# A nanobody against a Rhodomicrobium head decoration protein

Our target is a head decoration protein from Rhodomicrobium, possibly just one domain of it.

Target sequence: MTVFHEGRHPGAYIVGEVEYLSRETVTFASGAVVEPGTVVARVTASEKYVPLDPSKNDGSQTADGISFGHVDASAADAVGVITERLTAVSAAELLWPAGITEAQKTAALTALRAKHIKAR

Starting nanobody, numbered sequentially along the chain: QVQLVESGGGLVQTGGSLRLSCAASGRTSSIDVVGWFRQAPGKEREFVSSIDLSGGSTFYANSVKGRFTISRDNAKNTVYLQMNSLKAEDTAVYYCAAELLSGEYYDGGRRNIYWGQGTQVTVSS

Folding the sequences together gives this model.
């Protein structure tokens, strides 16, 4: 039986962190609604955050964090919070772009591990 | 439980160097990552550097990259922060913190991070 829940809760993917010191407030670029647990990347030129997109070459192809909460950037840039460092996370709770391959997930998890964000 | 004691702080001139130590005791085998944080007067505590004890990988805040080096001595259960080319803005109380390998509960509660008491670093011109 499938039970539909309300939207994802902030931080549901977190197994352990260094309190607020593991998180950062960032700007999400216009164009998406971002759910808690979404793997996100930083666009190099603008320094704004977007959902991970392995097909890009502007920085959004490299995982840089995980959205802590819901961020509605559909119509304009929006401020949101990410897990940026020093966090143990549940691999099963992470949200990935459609069509991502296992190799691309592994690359993203490796990039997150370099910031000591470690999936279990 | 894990106890952390920082040492090695002191007064140093701009351009100088200090090495901080974070000595761990207690259930040290449960420690996954050790981090250094700092807090200047009137400011919030901020991340400095961290080391993953399982693989030895290191990570640095941009403000210290190239000047600070985090390392470990597993035999002594000690993590070090070598601080070179010190600047006035590095003046702060430096804290180490240990994040536990297990994501489960300890000591009857939900505690996965342990802090030291801090050591003062003062950089004078």
């Amino acid at each position: 039986m499938t039970v539909f829940h309300e939207g994802r809760h902030p931080g549901a993917y977190i197994v352990g962190e260094v309190e607020y010191l593991s998180r950062e407030t960032v700007t999400f670029a216009s164009g998406a609604v971002v759910e808690p647990g979404t793997v996100v990347a930083r666009v190099t030129a603008s320094e704004k955050y977007v959902p991970l997109d392995p097909s890009k070459n502007d920085g959004s192809q490299t995982a840089d964090g995980i959205s802590f909460g819901h961020v509605d950037a559909s119509a304009a840039d929006a401020v949101g919070v990410i897990t940026e460092r020093l966090t143990a996370v549940s691999a099963a709770e992470l949200l990935w772009p459609a069509g991502i391959t296992e190799a691309q997930k592994t690359a993203a998890l490796t990039a997150l591990r370099a910031k000591h964000i470690k999936a279990r | 439980q894990v106890q952390l004691v920082e040492s090695g702080g002191g007064l140093v001139q701009t351009g100088g160097s200090l090495r901080l130590s974070c000595a761990a005791s207690g259930r040290t085998s449960s420690i996954d990552v050790v981090g250094w944080f700092r807090q200047a007067p009137g400011k919030e505590r901020e991340f400095v550097s961290s080391i993953d004890l399982s693989g030895g990988s290191t990570f640095y805040a941009n403000s210290v990259k190239g000047r600070f080096t985090i390392s470990r001595d597993n035999a002594k259960n000690t993590v070090y922060l070598q601080m070179n080319s010190l600047k006035a803005e590095d003046t702060a109380v430096y804290y180490c913190a240990a994040e536990l390998l297990s994501g489960e509960y300890y000591d009857g509660g939900r505690r996965n991070i342990y802090w030291g008491q801090g050591t003062q670093v003062t950089v004078s011109s």

Every structure and binding effect you will meet here was computed by a model, and none was measured.

## 1. L101Y

We began in the binder's CDR3 with L101Y, and predicted binding was much weaker. The backbone of Leu101 had hydrogen-bonded to the target's Arg120, whereas tyrosine made no lasting contact. Perhaps the loop, as it then stood, could not seat a large aromatic ring. The starting design remained the baseline.

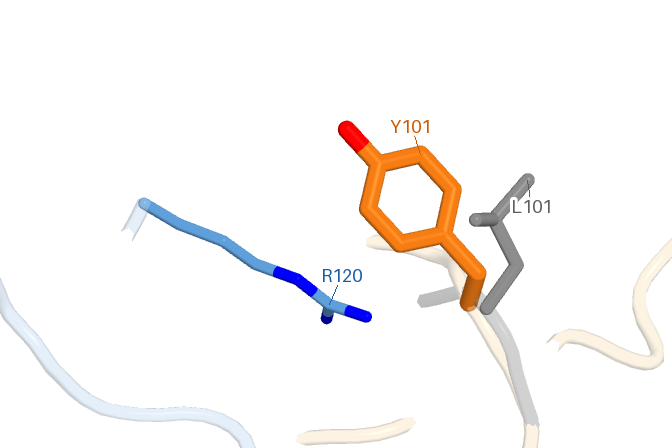
L101Y near the target's Arg120, with the old side chain in gray, the new one in orange and target residues in blue. Here and below, any dashes link polar atoms that lie close in one sampled model; the text follows the consensus of the predictions, so the two can differ.

## 2. L101G

The next candidate, L101G, performed about as well as the baseline in silico and was not kept. Glycine also lost the hydrogen bond to the target's Arg120, so that loss alone could hardly explain the tyrosine result. The leucine side chain apparently contributed little here.

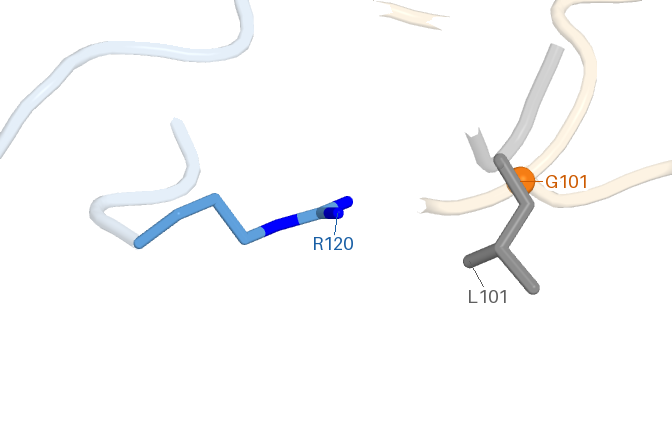
L101G beside the target's Arg120.

## 3. D52E

With D52E, in CDR2, the nanobody was expected to be a far weaker binder. Asp52 had formed salt bridges with the target's Arg113 and Lys118 while resting against His116. With glutamate, the model could not place the binder reliably. Notice that the charge was unchanged and the side chain just one carbon longer, which suggests that reach mattered at this basic patch.

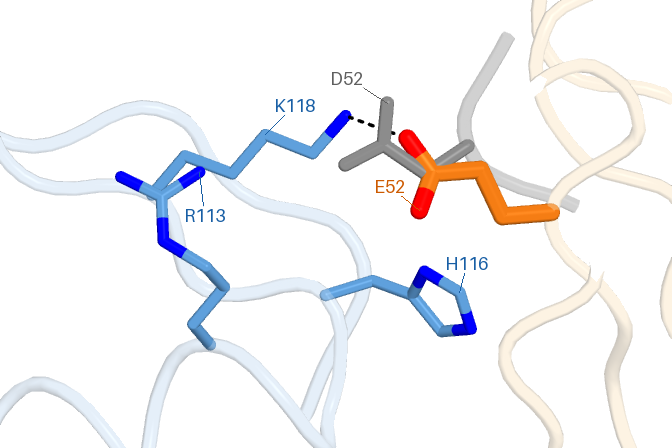
D52E with the target's Arg113, His116 and Lys118.

## 4. D32Q

In CDR1, D32Q underperformed badly in silico. Asp32 had made a salt bridge to the target's Lys118, and the glutamine candidate had no dependable binding mode. This swap removed a charge and lengthened the side chain at once, so we could not tell which did the damage.

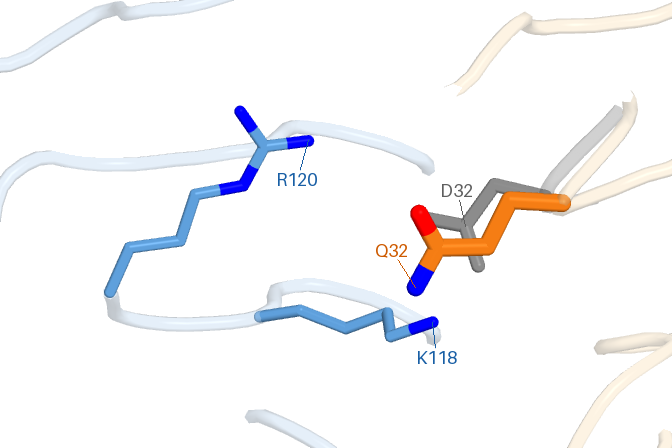
D32Q laid onto the earlier design's pose, near the target's Lys118 and Arg120.

## 5. S57Q

Back in CDR2, S57Q was predicted to bind much worse. Ser57 had hydrogen-bonded to the target's His116 through both backbone and side chain. Glutamine can make hydrogen bonds too, but its polar group sits farther out and may have been poorly placed. With the modelled complex now uncertain, that remained a guess.

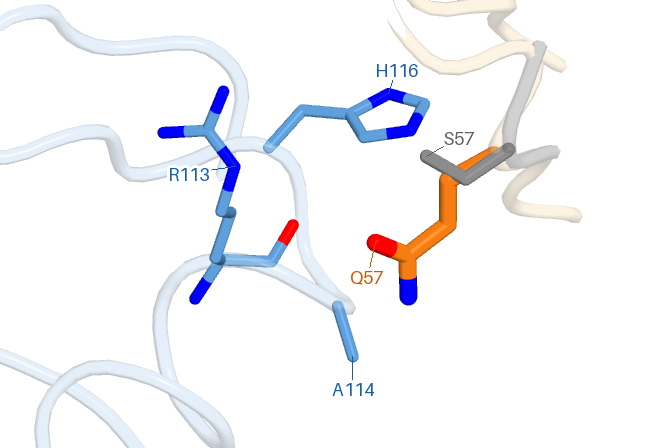
S57Q superimposed on the earlier design's pose, with the target's Arg113, Ala114 and His116.

## 6. N112K

Predicted binding fell sharply with N112K, in CDR3. Asn112 had only grazed the target's Gly16 and Glu17. You might have expected a lysine to suit the nearby glutamate, yet the model found no convincing arrangement for the complex. Such faint original contacts did not explain so large a loss.

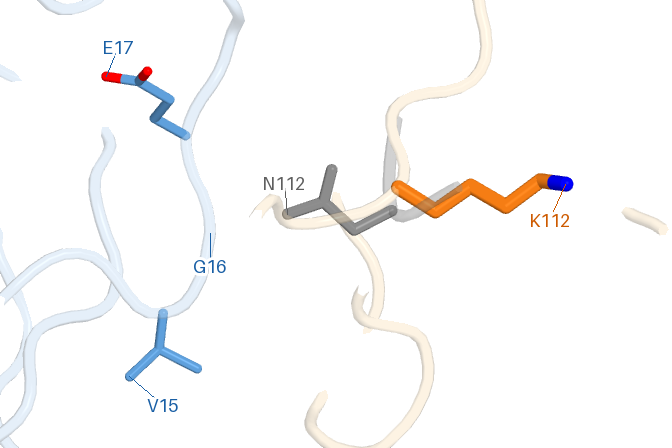
N112K placed on the earlier design's pose, beside the target's Val15, Gly16 and Glu17.

## 7. E99L

E99L, also in CDR3, outperformed the baseline in silico. Glu99 had hovered over the target's Gly16 to Val18 and Leu86 to Ala88, making only light contact. Leucine settled against Val18 and Leu86, and the binder's Leu101 now packed against Leu86 as well.

Why might that help? Burying a carboxylate beside hydrophobic side chains strips away its water with little in return, while leucine suits such a surface. This candidate became the baseline.

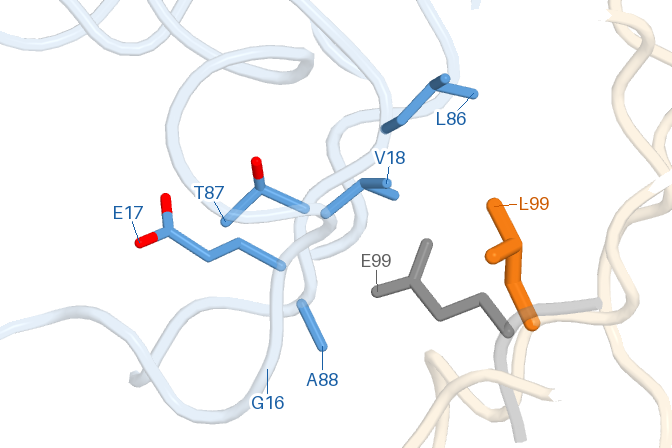
E99L among the target's Gly16, Glu17, Val18, Leu86, Thr87 and Ala88.

## 8. L100D/L101Y

On that background, the CDR3 pair L100D/L101Y was predicted to bind better. Position 100 had no steady contact with the target as either leucine or aspartate. Leu101 had lain against the target's Leu86 and Thr87, with a backbone hydrogen bond to Arg120. Tyrosine extended the packing to Ala88 and Lys118 and hydrogen-bonded to the backbone of Thr87 and His116, as a broad ring with a polar tip can.

Remember that this same tyrosine had been costly in the starting design. Leu99, Asp100 or both may have let the loop present it differently, though we could not divide the credit between the paired swaps. Both joined the baseline.

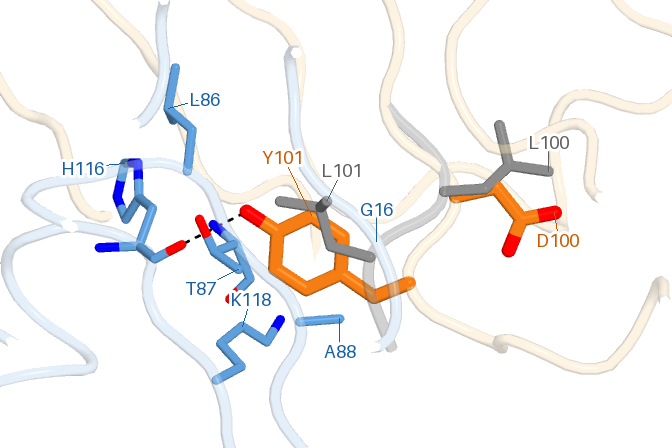
L100D/L101Y with the target's Gly16, Leu86, Thr87, Ala88, His116 and Lys118.

## 9. S57L/R110T

Combining S57L in CDR2 with R110T in CDR3 left predicted binding essentially unchanged. Leu57 kept the backbone hydrogen bond to the target's His116 and gained packing against Ala114, but gave up serine's side-chain bond. The binder's Asp52 also stopped packing against His116. Meanwhile, Thr110 touched the target's Glu19, where Arg110 had held no steady contact.

Gains and losses may have cancelled. Since leucine was accommodated here, size alone seemed a poor explanation for the earlier glutamine result. Neither swap was carried forward.

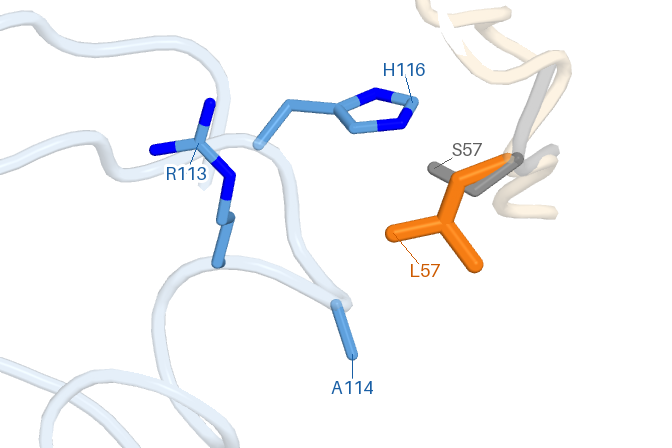
S57L near the target's Arg113, Ala114 and His116.

## 10. S50L/Y101N

The candidate carrying S50L/Y101N was expected to be a much weaker binder, and we kept the baseline. Ser50, in CDR2, had hydrogen-bonded to the target's His116, while Tyr101 had spread across Leu86 to Ala88 and Lys118. After the swaps, the model gave no trustworthy placement. Leucine lacks serine's hydroxyl and asparagine lacks tyrosine's reach, so either or both could have been responsible.

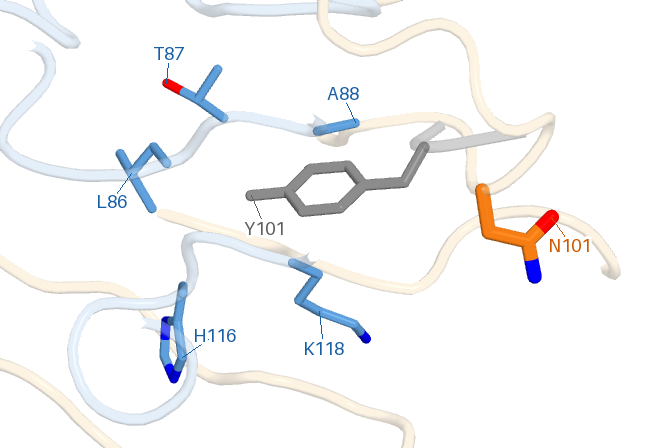
Y101N laid onto the earlier design's pose, with the target's Leu86, Thr87, Ala88, His116 and Lys118.

## 11. R111L

R111L, in CDR3, made predicted binding stronger. Arg111 had found no stable partner on the target. Leucine packed against Gly16 and Glu17, and its backbone hydrogen-bonded to the backbone of Glu17. Elsewhere, the binder's Phe59 picked up the target's Glu84, while Tyr101 lost its hydrogen bond to Thr87.

So leucine did better than arginine even beside an acidic residue, plausibly because it let the two main chains lie close together. This became our baseline.

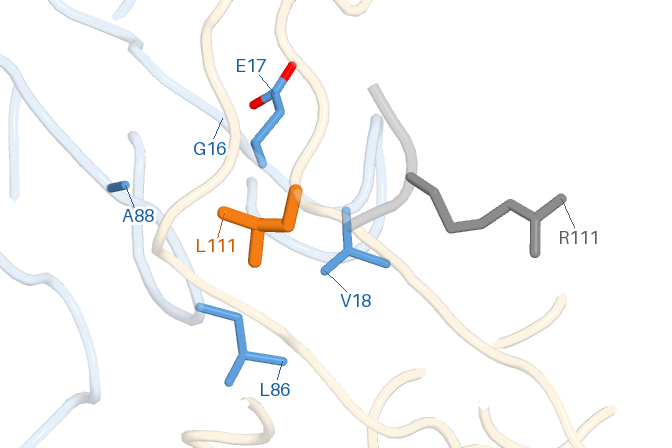
R111L, with the old binder laid onto the new pose, near the target's Gly16, Glu17, Val18, Leu86 and Ala88.

## 12. S30R

Swapping in S30R, in CDR1, made no appreciable difference in silico. Neither serine nor arginine engaged the target steadily, so the added charge presumably faced solvent. The baseline kept its serine.

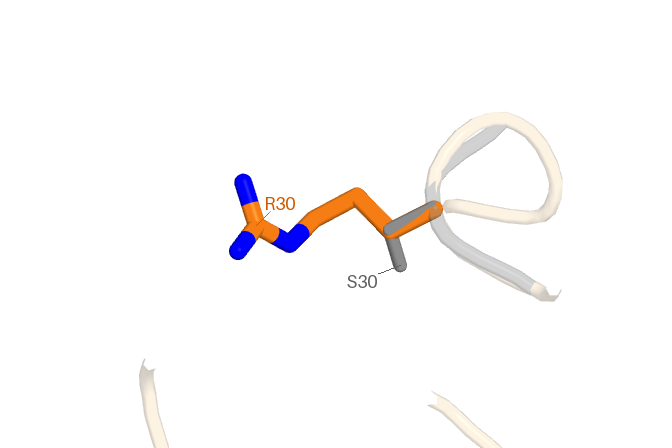
S30R, with no target residue close enough to be drawn.

## 13. D32N

Also in CDR1, D32N was predicted to bind about as well as the baseline and was not adopted. By now Asp32 only brushed the target's Lys118, and asparagine did likewise, although the binder's Val33 lost its packing against His116. The charge therefore looked dispensable at this stage. Glutamine's earlier cost could have reflected its length, or a starting design that leaned more on the salt bridge.

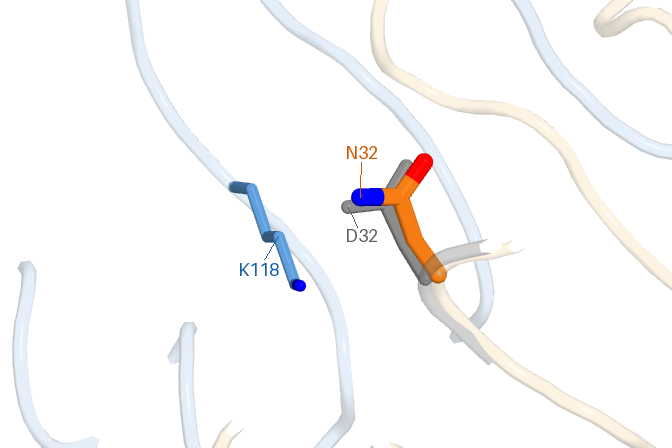
D32N beside the target's Lys118.

## 14. S50G

With S50G, in CDR2, predicted binding was far weaker. The hydrogen bond from Ser50 to the target's His116 gave way to a glancing contact. This time position 50 changed alone, and the result suggested that its small hydroxyl-bearing side chain mattered, though glycine's flexibility might also have hurt. Serine stayed.

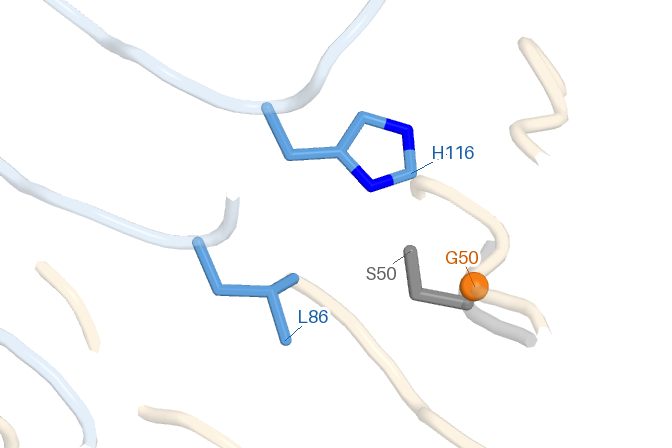
S50G with the target's Leu86 and His116.

## 15. V33A

In CDR1, V33A underperformed the baseline by a wide margin in silico and was set aside. Val33 had packed against the target's His116, and alanine no longer made steady contact. The binder's Ser50 gained packing against Leu86, evidently without making up the loss. Valine's branched side chain probably helped enclose the histidine ring.

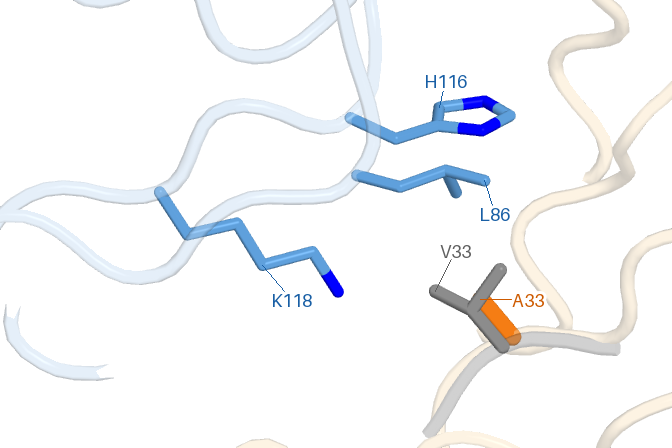
V33A near the target's Leu86, His116 and Lys118.

## What this target wants from a binder

The best design was candidate 11, carrying E99L/L100D/L101Y/R111L. It was predicted to bind far better than the starting nanobody, with a confidently modelled interface.

Final sequence: QVQLVESGGGLVQTGGSLRLSCAASGRTSSIDVVGWFRQAPGKEREFVSSIDLSGGSTFYANSVKGRFTISRDNAKNTVYLQMNSLKAEDTAVYYCAALDYSGEYYDGGRLNIYWGQGTQVTVSS

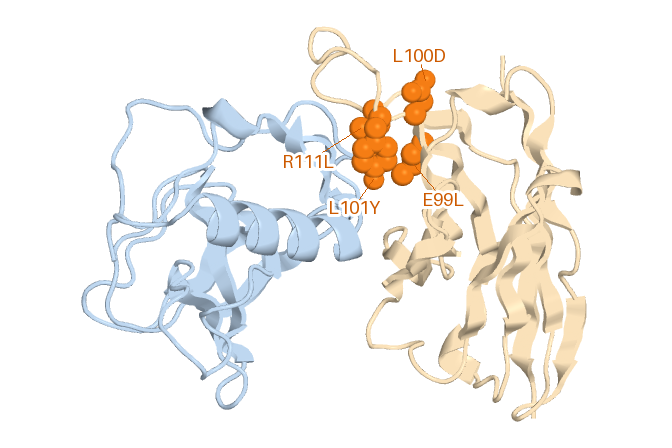
The whole final complex, with the target in pale blue, the binder in pale orange and side chains that differ from the start as orange spheres.

So what should you take away? First, the predictions favor hydrophobic cover over the target's Val18, Leu21 and Leu86. The binder's Leu99 supplied it in place of a charged residue, alongside Ile113 and the framework's Phe37, Phe47 and Trp115, which were never varied.

Second, they favor a close fit around the target's His116: branched Val33, the hydroxyl of Ser50, and the short acid Asp52, which also paired with Lys118. Ser57 added hydrogen bonds there, though leucine was tolerated alongside R110T.

Third, they favor a CDR3 that lies along the target, with Leu111 against Gly16 and Glu17, and Tyr101 across Leu86 to Ala88 and Lys118. That tyrosine appeared in an improved design only together with Leu99 and Asp100.

The predictions argue against trimming the binder's Val33 or Ser50, lengthening Asp52, and putting glutamine at 32 or 57 or lysine at 112, each in the background where it was tried. As position 101 showed, a swap has to be judged together with its neighbors.